The target is a peptidase C-terminal archaeal/bacterial domain-containing protein from Cyanophyceae, possibly one domain of it: MKAYARIVGVALGTAFLLGGGLSQVANAETLLSTEGTLEQGDQVLPSDSSLYDEYTIEGMSGQTIVVTMSSEEFVPYLAVLDPENPDAFVLGEGGNATMQTYELTVTLPRSGSYLVIANGFDSTQMGDYTLEVVSEE

The starting binder is a nanobody: QVQLVESGGALVQPGGSLRLSCAASGFPGRHIVLRWYRQAPGKEREWVAGMFEIGDIISYEDSVKGRFTISRDDARNTVYLQMNSLKPEDTAVYYCNVQHGDFYWGQGTQVTVSS

The predicted pose of the binder on its target:
Amino acid sequence: MKAYARIVGVALGTAFLLGGGLSQVANAETLLSTEGTLEQGDQVLPSDSSLYDEYTIEGMSGQTIVVTMSSEEFVPYLAVLDPENPDAFVLGEGGNATMQTYELTVTLPRSGSYLVIANGFDSTQMGDYTLEVVSEE
Amino acid sequence: QVQLVESGGALVQPGGSLRLSCAASGFPGRHIVLRWYRQAPGKEREWVAGMFEIGDIISYEDSVKGRFTISRDDARNTVYLQMNSLKPEDTAVYYCNVQHGDFYWGQGTQVTVSS
């Protein structure tokens, strides 16, 4: 079962604000903030049988984004994919076998839709996670 | 080590069809790109079709759109190229390719379209 993204922020660039004051970063925007679960029966990557959820974000050419995935239950793995560019499909990916939080920074080469893949580090990883995508310069 | 073995190349008449297969021994990582390339005599190798590991994201070189279809069988680690309405200009050695950073290639299979 695919998780669908929930946009918890407001429309483009204006609201952000539960829990406190404005951050010093005037250009930062939350593009995606969600909770999800990797569980038995979800889709697996054919290459290594690891569980994943797929999310779509909209970005702008030249925009730098930071993707953060955290779980108290498993070791995460992240990817940002550009489905419009087969020669550079993977904009970034990674994980750390010993860490339950992973942060991935990529610069978007075009305006449009990109895929963010919330994944387990290997085929044994299951559980609840958080995923956030924030723009920065 | 990734090994790719193409098969199915043959001599066919114009307007005919062929299905190429590419058996893979395993993949070098996740989020790979699966592709077919071809190389005609005296020409440089050219991209024909590509498909991403996830979903139904597929693209084709303009001259083959509507005639060729790339697909995969995950249970058999096999990539296919269904070629319909073949033309003499489709004559080439066809190569399977897997990309994850580096490119991994098969040995190629010959397709000849001739009367």

The target's site combines strand residues, including Tyr52, Tyr77, Ala79, Leu81, Ile117 and Asn119, with loops that carry Leu45 to Ser50, Pro83 to Val90, and Phe121. Numbering runs sequentially along each chain and follows no antibody scheme. Every structure and outcome here is a computed prediction, not a laboratory measurement. Each mutant is made from the current lead, initially the starting nanobody, and compared with it.

## Mutant 1: Glu53Phe

Problem: Is Glu53Phe, in CDR2, expected to keep, gain or lose binding?

Solution: It is likely to lose a great deal, and the lead stays. The binder's Glu53 rests against the target's Pro46 and Ser47 and hydrogen-bonds to Ser47, including its backbone. The mutant has no reliable pose, plausibly because a phenyl ring cannot replace those bonds.

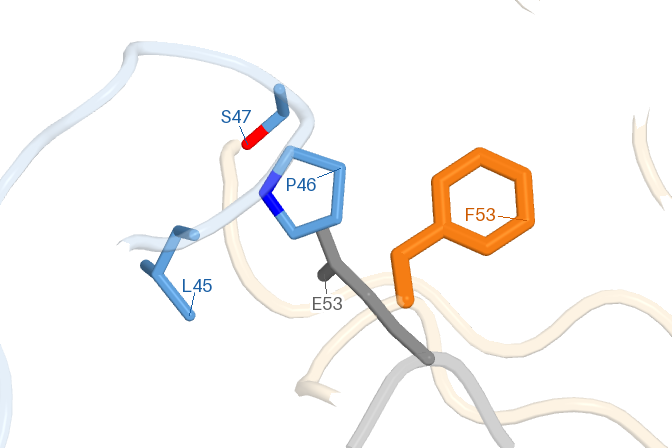
Glu53Phe near the target's Leu45, Pro46 and Ser47, with the old side chain gray, the new one orange and target residues blue. Here and below, any dashes link polar atoms that lie close in one sampled model; only those that persist from model to model count as bonds in the text.

## Mutant 2: Glu53Arg

Problem: Will Glu53Arg let the binder engage the target more strongly?

Solution: No, it is predicted to bind far less strongly and is dropped. Again no trustworthy pose emerges. Arginine is polar, but its side chain donates hydrogen bonds where glutamate accepts them, which may make it a poor partner for the target's Ser47 loop.

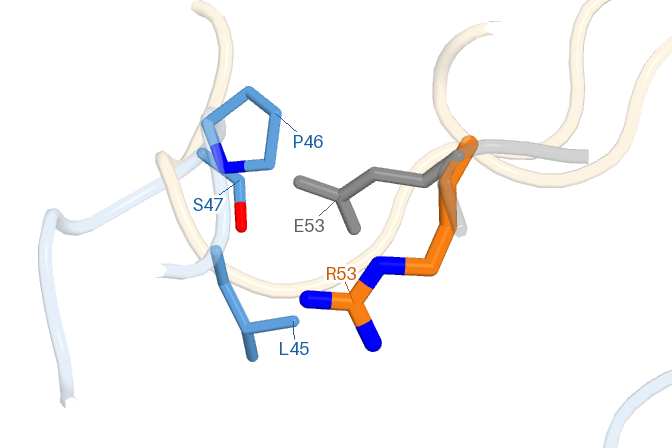
Glu53Arg, laid onto the earlier design's pose, beside the target's Leu45, Pro46 and Ser47.

## Mutant 3: Arg30Leu and His31Trp

Problem: How should Arg30Leu with His31Trp, both in CDR1, rank against the current lead?

Solution: Far below it in predicted binding, so neither is kept. Arg30 forms a salt bridge with the target's Asp48, hydrogen-bonds to Ser50, Asn119 and the backbone of Gly120 and Phe121, and lies against Leu45 and Tyr77. His31 contacts the target's Leu45, Ala79, Leu81 and Ile117. The mutant cannot be placed with confidence. Leucine gives up the polar network and tryptophan may be too bulky, but their effects cannot be separated.

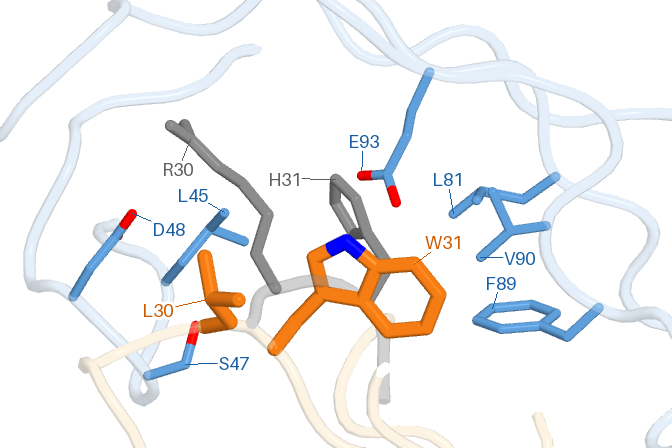
Arg30Leu and His31Trp, laid onto the earlier design's pose, near the target's Leu45, Asp48, Leu81 and Phe89.

## Mutant 4: Glu53Val

Problem: Should Glu53Val be expected to keep, gain or lose binding?

Solution: It is likely to lose binding and is set aside. Its pose is also uncertain. Aromatic, basic and small aliphatic replacements all fall short, suggesting that the target's Ser47 needs the hydrogen-bond acceptor that glutamate supplies.

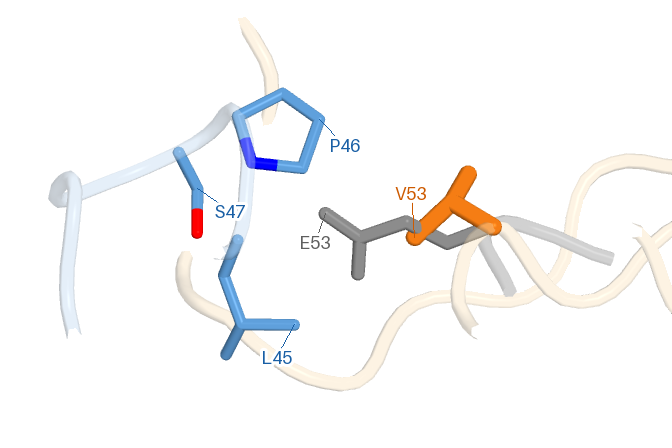
Glu53Val beside the target's Leu45, Pro46 and Ser47.

## Mutant 5: Ile57Val

Problem: Will Ile57Val, in CDR2, strengthen binding?

Solution: No, predicted binding is about the same, and Ile57 stays. Isoleucine leans on the target's Pro83, whereas the shorter valine only grazes Pro83 and Leu115. The binder's Gln99 gains a hydrogen bond to the backbone of the target's Asp87. Either these changes balance or neither matters much.

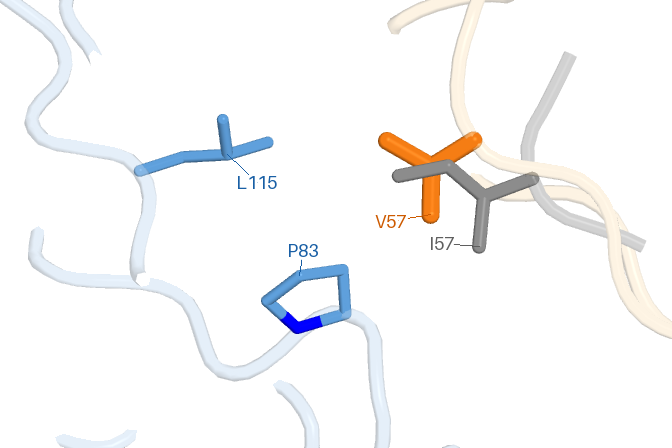
Ile57Val near the target's Pro83 and Leu115.

## Mutant 6: Gly29Leu

Problem: Where should Gly29Leu, in CDR1, rank against the current lead?

Solution: Below it in modelled binding, so it is dropped. Gly29 only brushes the target's Ser47, and the mutant has no dependable pose. So faint a contact does not explain the loss. Glycine may permit a loop shape that positions the neighbouring Arg30.

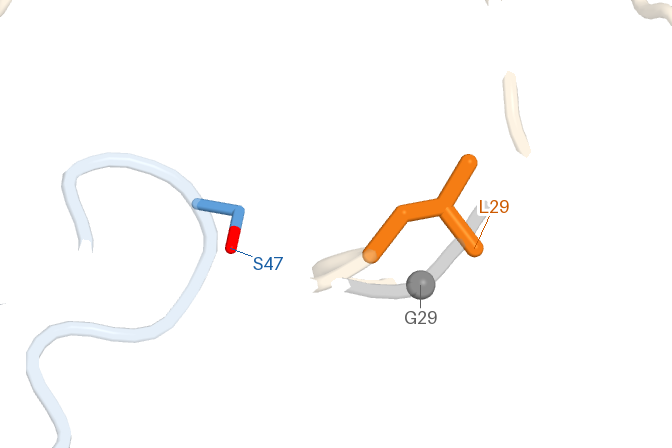
Gly29Leu beside the target's Ser47.

## Mutant 7: His31Phe

Problem: Is His31Phe expected to keep, gain or lose binding?

Solution: It is likely to gain binding and becomes the current lead. Phe31 retains histidine's contacts with the target's Leu45, Ala79, Leu81 and Ile117 and adds Tyr77 and Asn119. A nonpolar ring probably suits this mostly hydrophobic patch better than a polar imidazole. Elsewhere, the binder's Gln99 meets the target's Asp87 and bonds to its backbone, while Ile57 loses its contact with Pro83.

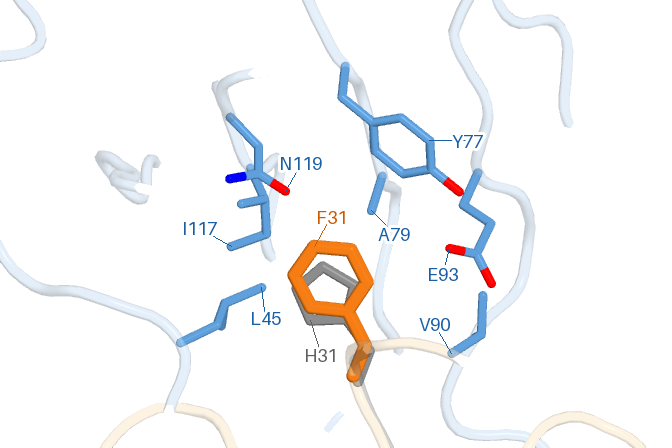
His31Phe among the target's Leu45, Tyr77, Ala79, Ile117 and Asn119.

## Mutant 8: Ile54Val and Ile57Phe

Problem: Will Ile54Val with Ile57Phe, both in CDR2, let the binder engage more strongly?

Solution: Yes, stronger binding is predicted, and both join the current lead. The binder's Ile54 touches the target's Leu45 and Tyr52; Val54 keeps Tyr52 and exchanges Leu45 for Phe89. Neither residue at binder position 57 makes a steady target contact in this comparison. The smaller valine may seat the loop better, but neither mutation can be credited alone.

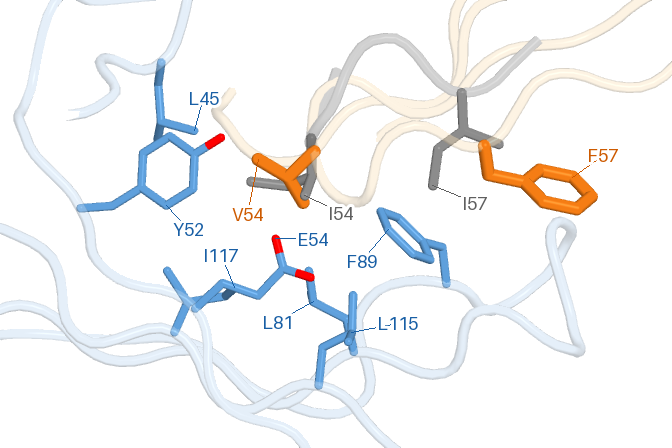
Ile54Val and Ile57Phe near the target's Leu45, Tyr52, Leu81 and Phe89.

## Mutant 9: Gly29Tyr and Phe52Leu

Problem: How should Gly29Tyr with Phe52Leu, in CDR2, rank against the current lead?

Solution: Level with it in predicted binding, so the lead is unchanged. Tyr29, like glycine, just skims the target's Ser47, and Leu52 keeps phenylalanine's contacts with the target's Pro83, Pro86 and Phe89. The binder's Val33 gains packing against Pro86, but its Arg35 loses a bond to that residue's backbone, and its Phe27 and Glu53 stop packing against Ser47. The mutations could be neutral or could cancel.

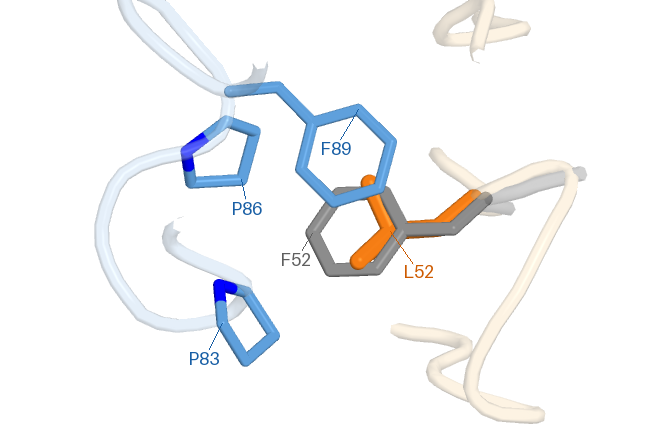
Phe52Leu against the target's Pro83, Pro86 and Phe89.

## Mutant 10: Gly29Met and Phe52Arg

Problem: Is Gly29Met with Phe52Arg likely to keep, gain or lose binding?

Solution: A large loss is predicted, and both are discarded. Met29 hardly reaches the target's Ser47. Arg52 still meets the target's Pro83 and Phe89 and bonds to the Pro83 backbone, but lets go of Pro86. The binder's Phe27 and Arg72 lose their contacts with Ser47 and Pro46, and its Val54 trades Phe89 for Leu81. A charge among nonpolar rings may be costly, though Met29 could equally be responsible.

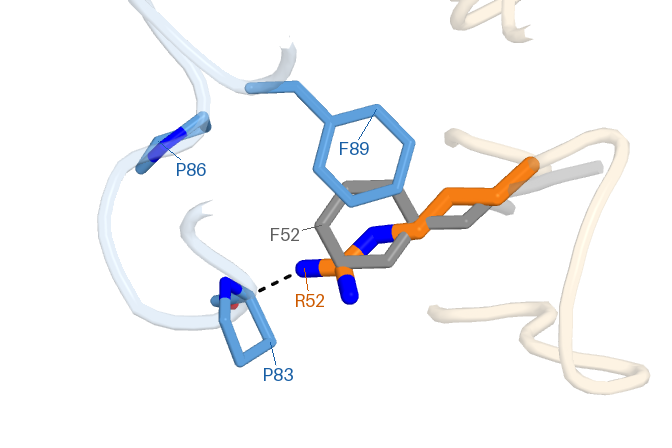
Phe52Arg near the target's Pro83, Pro86 and Phe89.

## Mutant 11: Phe31Ala

Problem: Will Phe31Ala let the binder hold the target more tightly?

Solution: No, predicted binding is far weaker, and Phe31 stays. Alanine loses the packing against the target's Leu45, Tyr77, Ala79, Leu81 and Ile117, making only a backbone hydrogen bond to Ser47. The pose shifts and some new contacts form, but the binder's Arg35 loses the salt bridge it makes with the target's Asp87 in the lead. The ring appears to anchor the binder by filling space that a methyl group cannot.

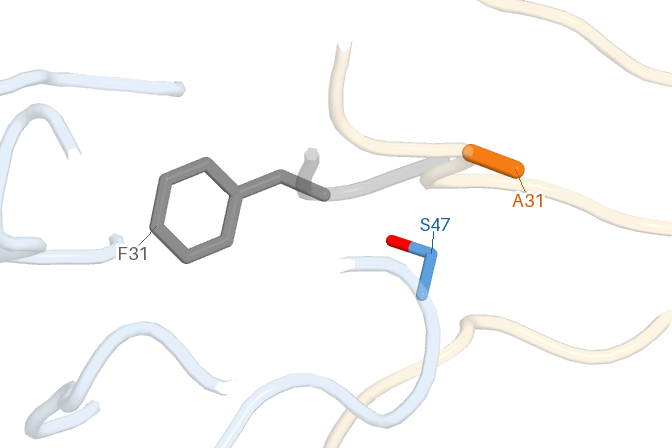
Phe31Ala near the target's Ser47, with the old binder laid onto the new pose.

## Mutant 12: Arg30Tyr

Problem: How should Arg30Tyr rank against the current lead?

Solution: Far below it in computed binding, so Arg30 stays. Tyr30 lies against the target's Asp48 and Tyr77, but the salt bridge and all of arginine's hydrogen bonds are gone. The binder's Arg35 also loses its salt bridge with Asp87. Packing evidently cannot stand in for a positive group among these oxygen atoms.

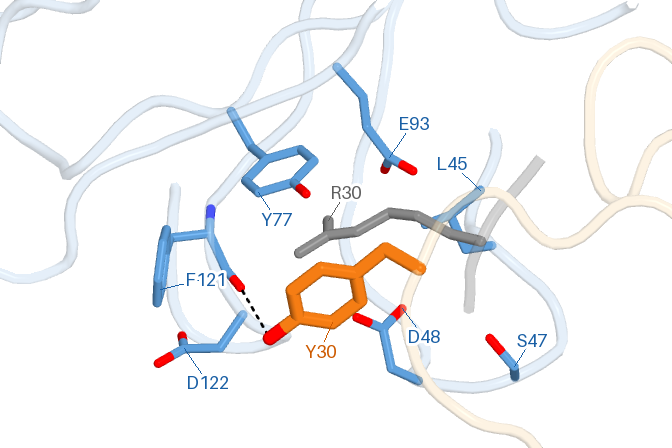
Arg30Tyr near the target's Leu45, Asp48, Tyr77 and Phe121.

## Mutant 13: Arg30Lys

Problem: Is Arg30Lys expected to keep, gain or lose binding?

Solution: It is likely to lose binding, though less than tyrosine, and is not kept. Lys30 preserves the salt bridge with the target's Asp48 and the bonds to Ser50, Asn119, Gly120 and Phe121. Elsewhere, the binder's Phe31 leaves Leu81, Val33 leaves Phe89 and Arg35 loses its salt bridge, despite some new packing. Arginine's broad guanidinium group may satisfy the same partners with better geometry.

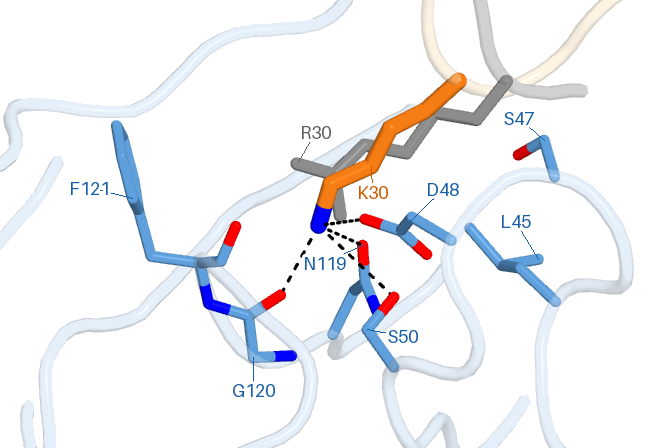
Arg30Lys among the target's Asp48, Ser50, Asn119, Gly120 and Phe121.

## Mutant 14: Gly55Asn

Problem: Will Gly55Asn, in CDR2, make the binder engage more strongly?

Solution: No, weaker binding is predicted, and glycine stays. Asn55 presses against the target's Glu54, which glycine scarcely touches, while the binder's Val54 loses the target's Phe89. The added side chain may nudge the loop out of a better position.

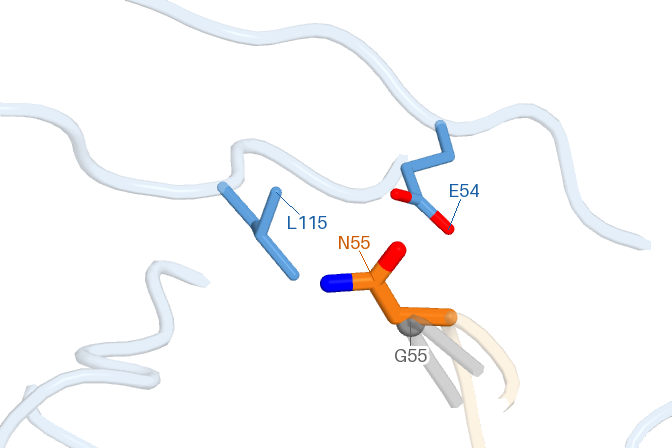
Gly55Asn near the target's Glu54 and Leu115.

## Mutant 15: Phe52Leu

Problem: Where should Phe52Leu alone rank against the current lead?

Solution: Above it in predicted binding, making this the new lead. Leucine contacts the same target residues as phenylalanine, Pro83, Pro86 and Phe89, so the contacts do not explain the gain; a smaller side chain may simply fit more easily. The result suggests that Gly29Tyr offsets this benefit in mutant 9.

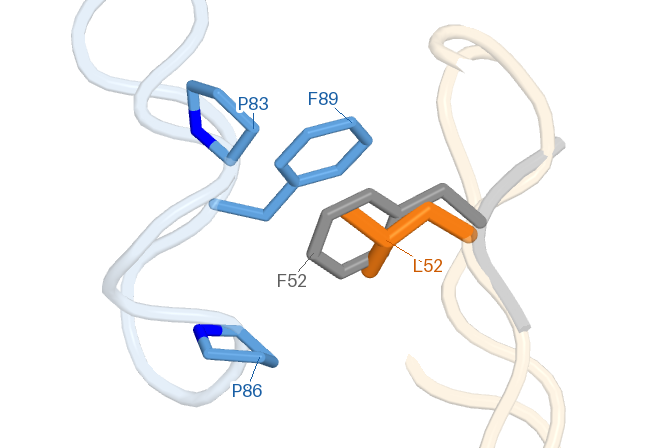
Phe52Leu beside the target's Pro83, Pro86 and Phe89.

## Mutant 16: Gly29Met and Phe57Leu

Problem: Is Gly29Met with Phe57Leu expected to keep, gain or lose binding?

Solution: It is likely to lose heavily, and the lead stands. Met29 makes a backbone hydrogen bond to the target's Ser47. Phe57 rests on the target's Pro83 in this lead, and Leu57 adds Leu81 and Leu115. Despite these and other new contacts, the binder's Arg30 loses its bond to Ser50, Phe31 loses Leu81 and Phe27 loses Ser47. Disturbance of CDR1 by Met29 is plausible, but that mutation is never tested alone.

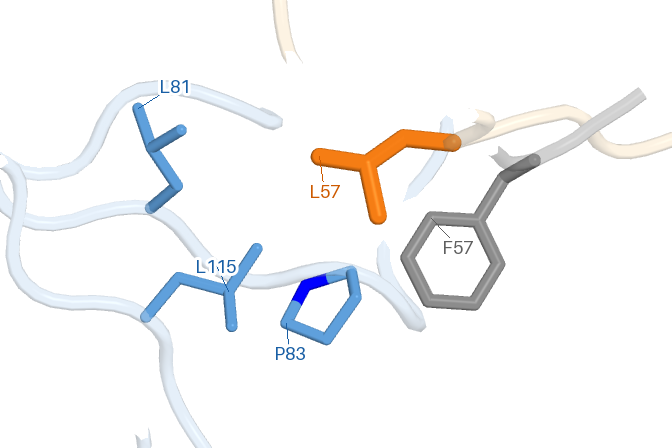
Phe57Leu near the target's Leu81, Pro83 and Leu115.

## What the target wants

The best design is mutant 15, carrying His31Phe, Phe52Leu, Ile54Val and Ile57Phe. It has a confidently modelled interface and is predicted to bind far better than the start.

Its sequence is: QVQLVESGGALVQPGGSLRLSCAASGFPGRFIVLRWYRQAPGKEREWVAGMLEVGDFISYEDSVKGRFTISRDDARNTVYLQMNSLKPEDTAVYYCNVQHGDFYWGQGTQVTVSS

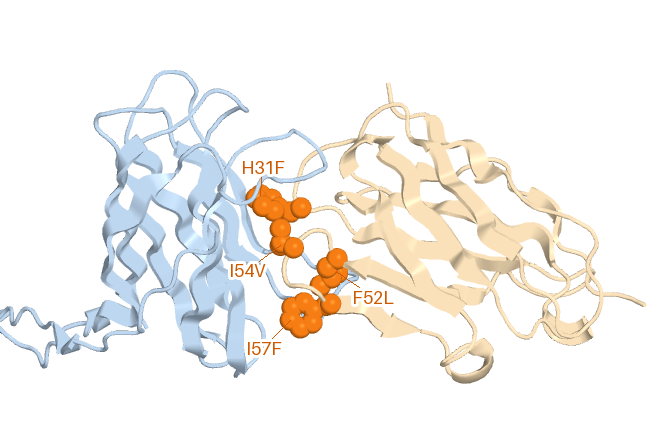
The final complex, with the target pale blue, the binder pale orange and side chains that differ from the start as orange spheres.

The predictions favor three anchors on the binder. Position 30 calls for arginine, pairing with the target's Asp48 and bonding to Ser50, Asn119 and the Gly120 and Phe121 backbone. Position 31 calls for phenylalanine on the hydrophobic patch of Leu45, Tyr77, Ala79, Leu81 and Ile117. Position 53 calls for glutamate, bonded to the target's Ser47.

Around these, they favor nonpolar side chains: leucine at binder position 52 against the target's Pro83, Pro86 and Phe89, and Val54 with Phe57, which are supported only as a pair. The binder's Arg35 and Gln99 contact the target's Asp87, and its His100 contacts Glu93, though none of the three is tested.

The predictions argue against replacing Arg30, even with lysine, shrinking Phe31 to alanine, or removing the carboxylate of Glu53. They also favor keeping the binder's glycines at 29 and 55, since no mutant with a side chain at either position improves on its lead, even when it adds contacts.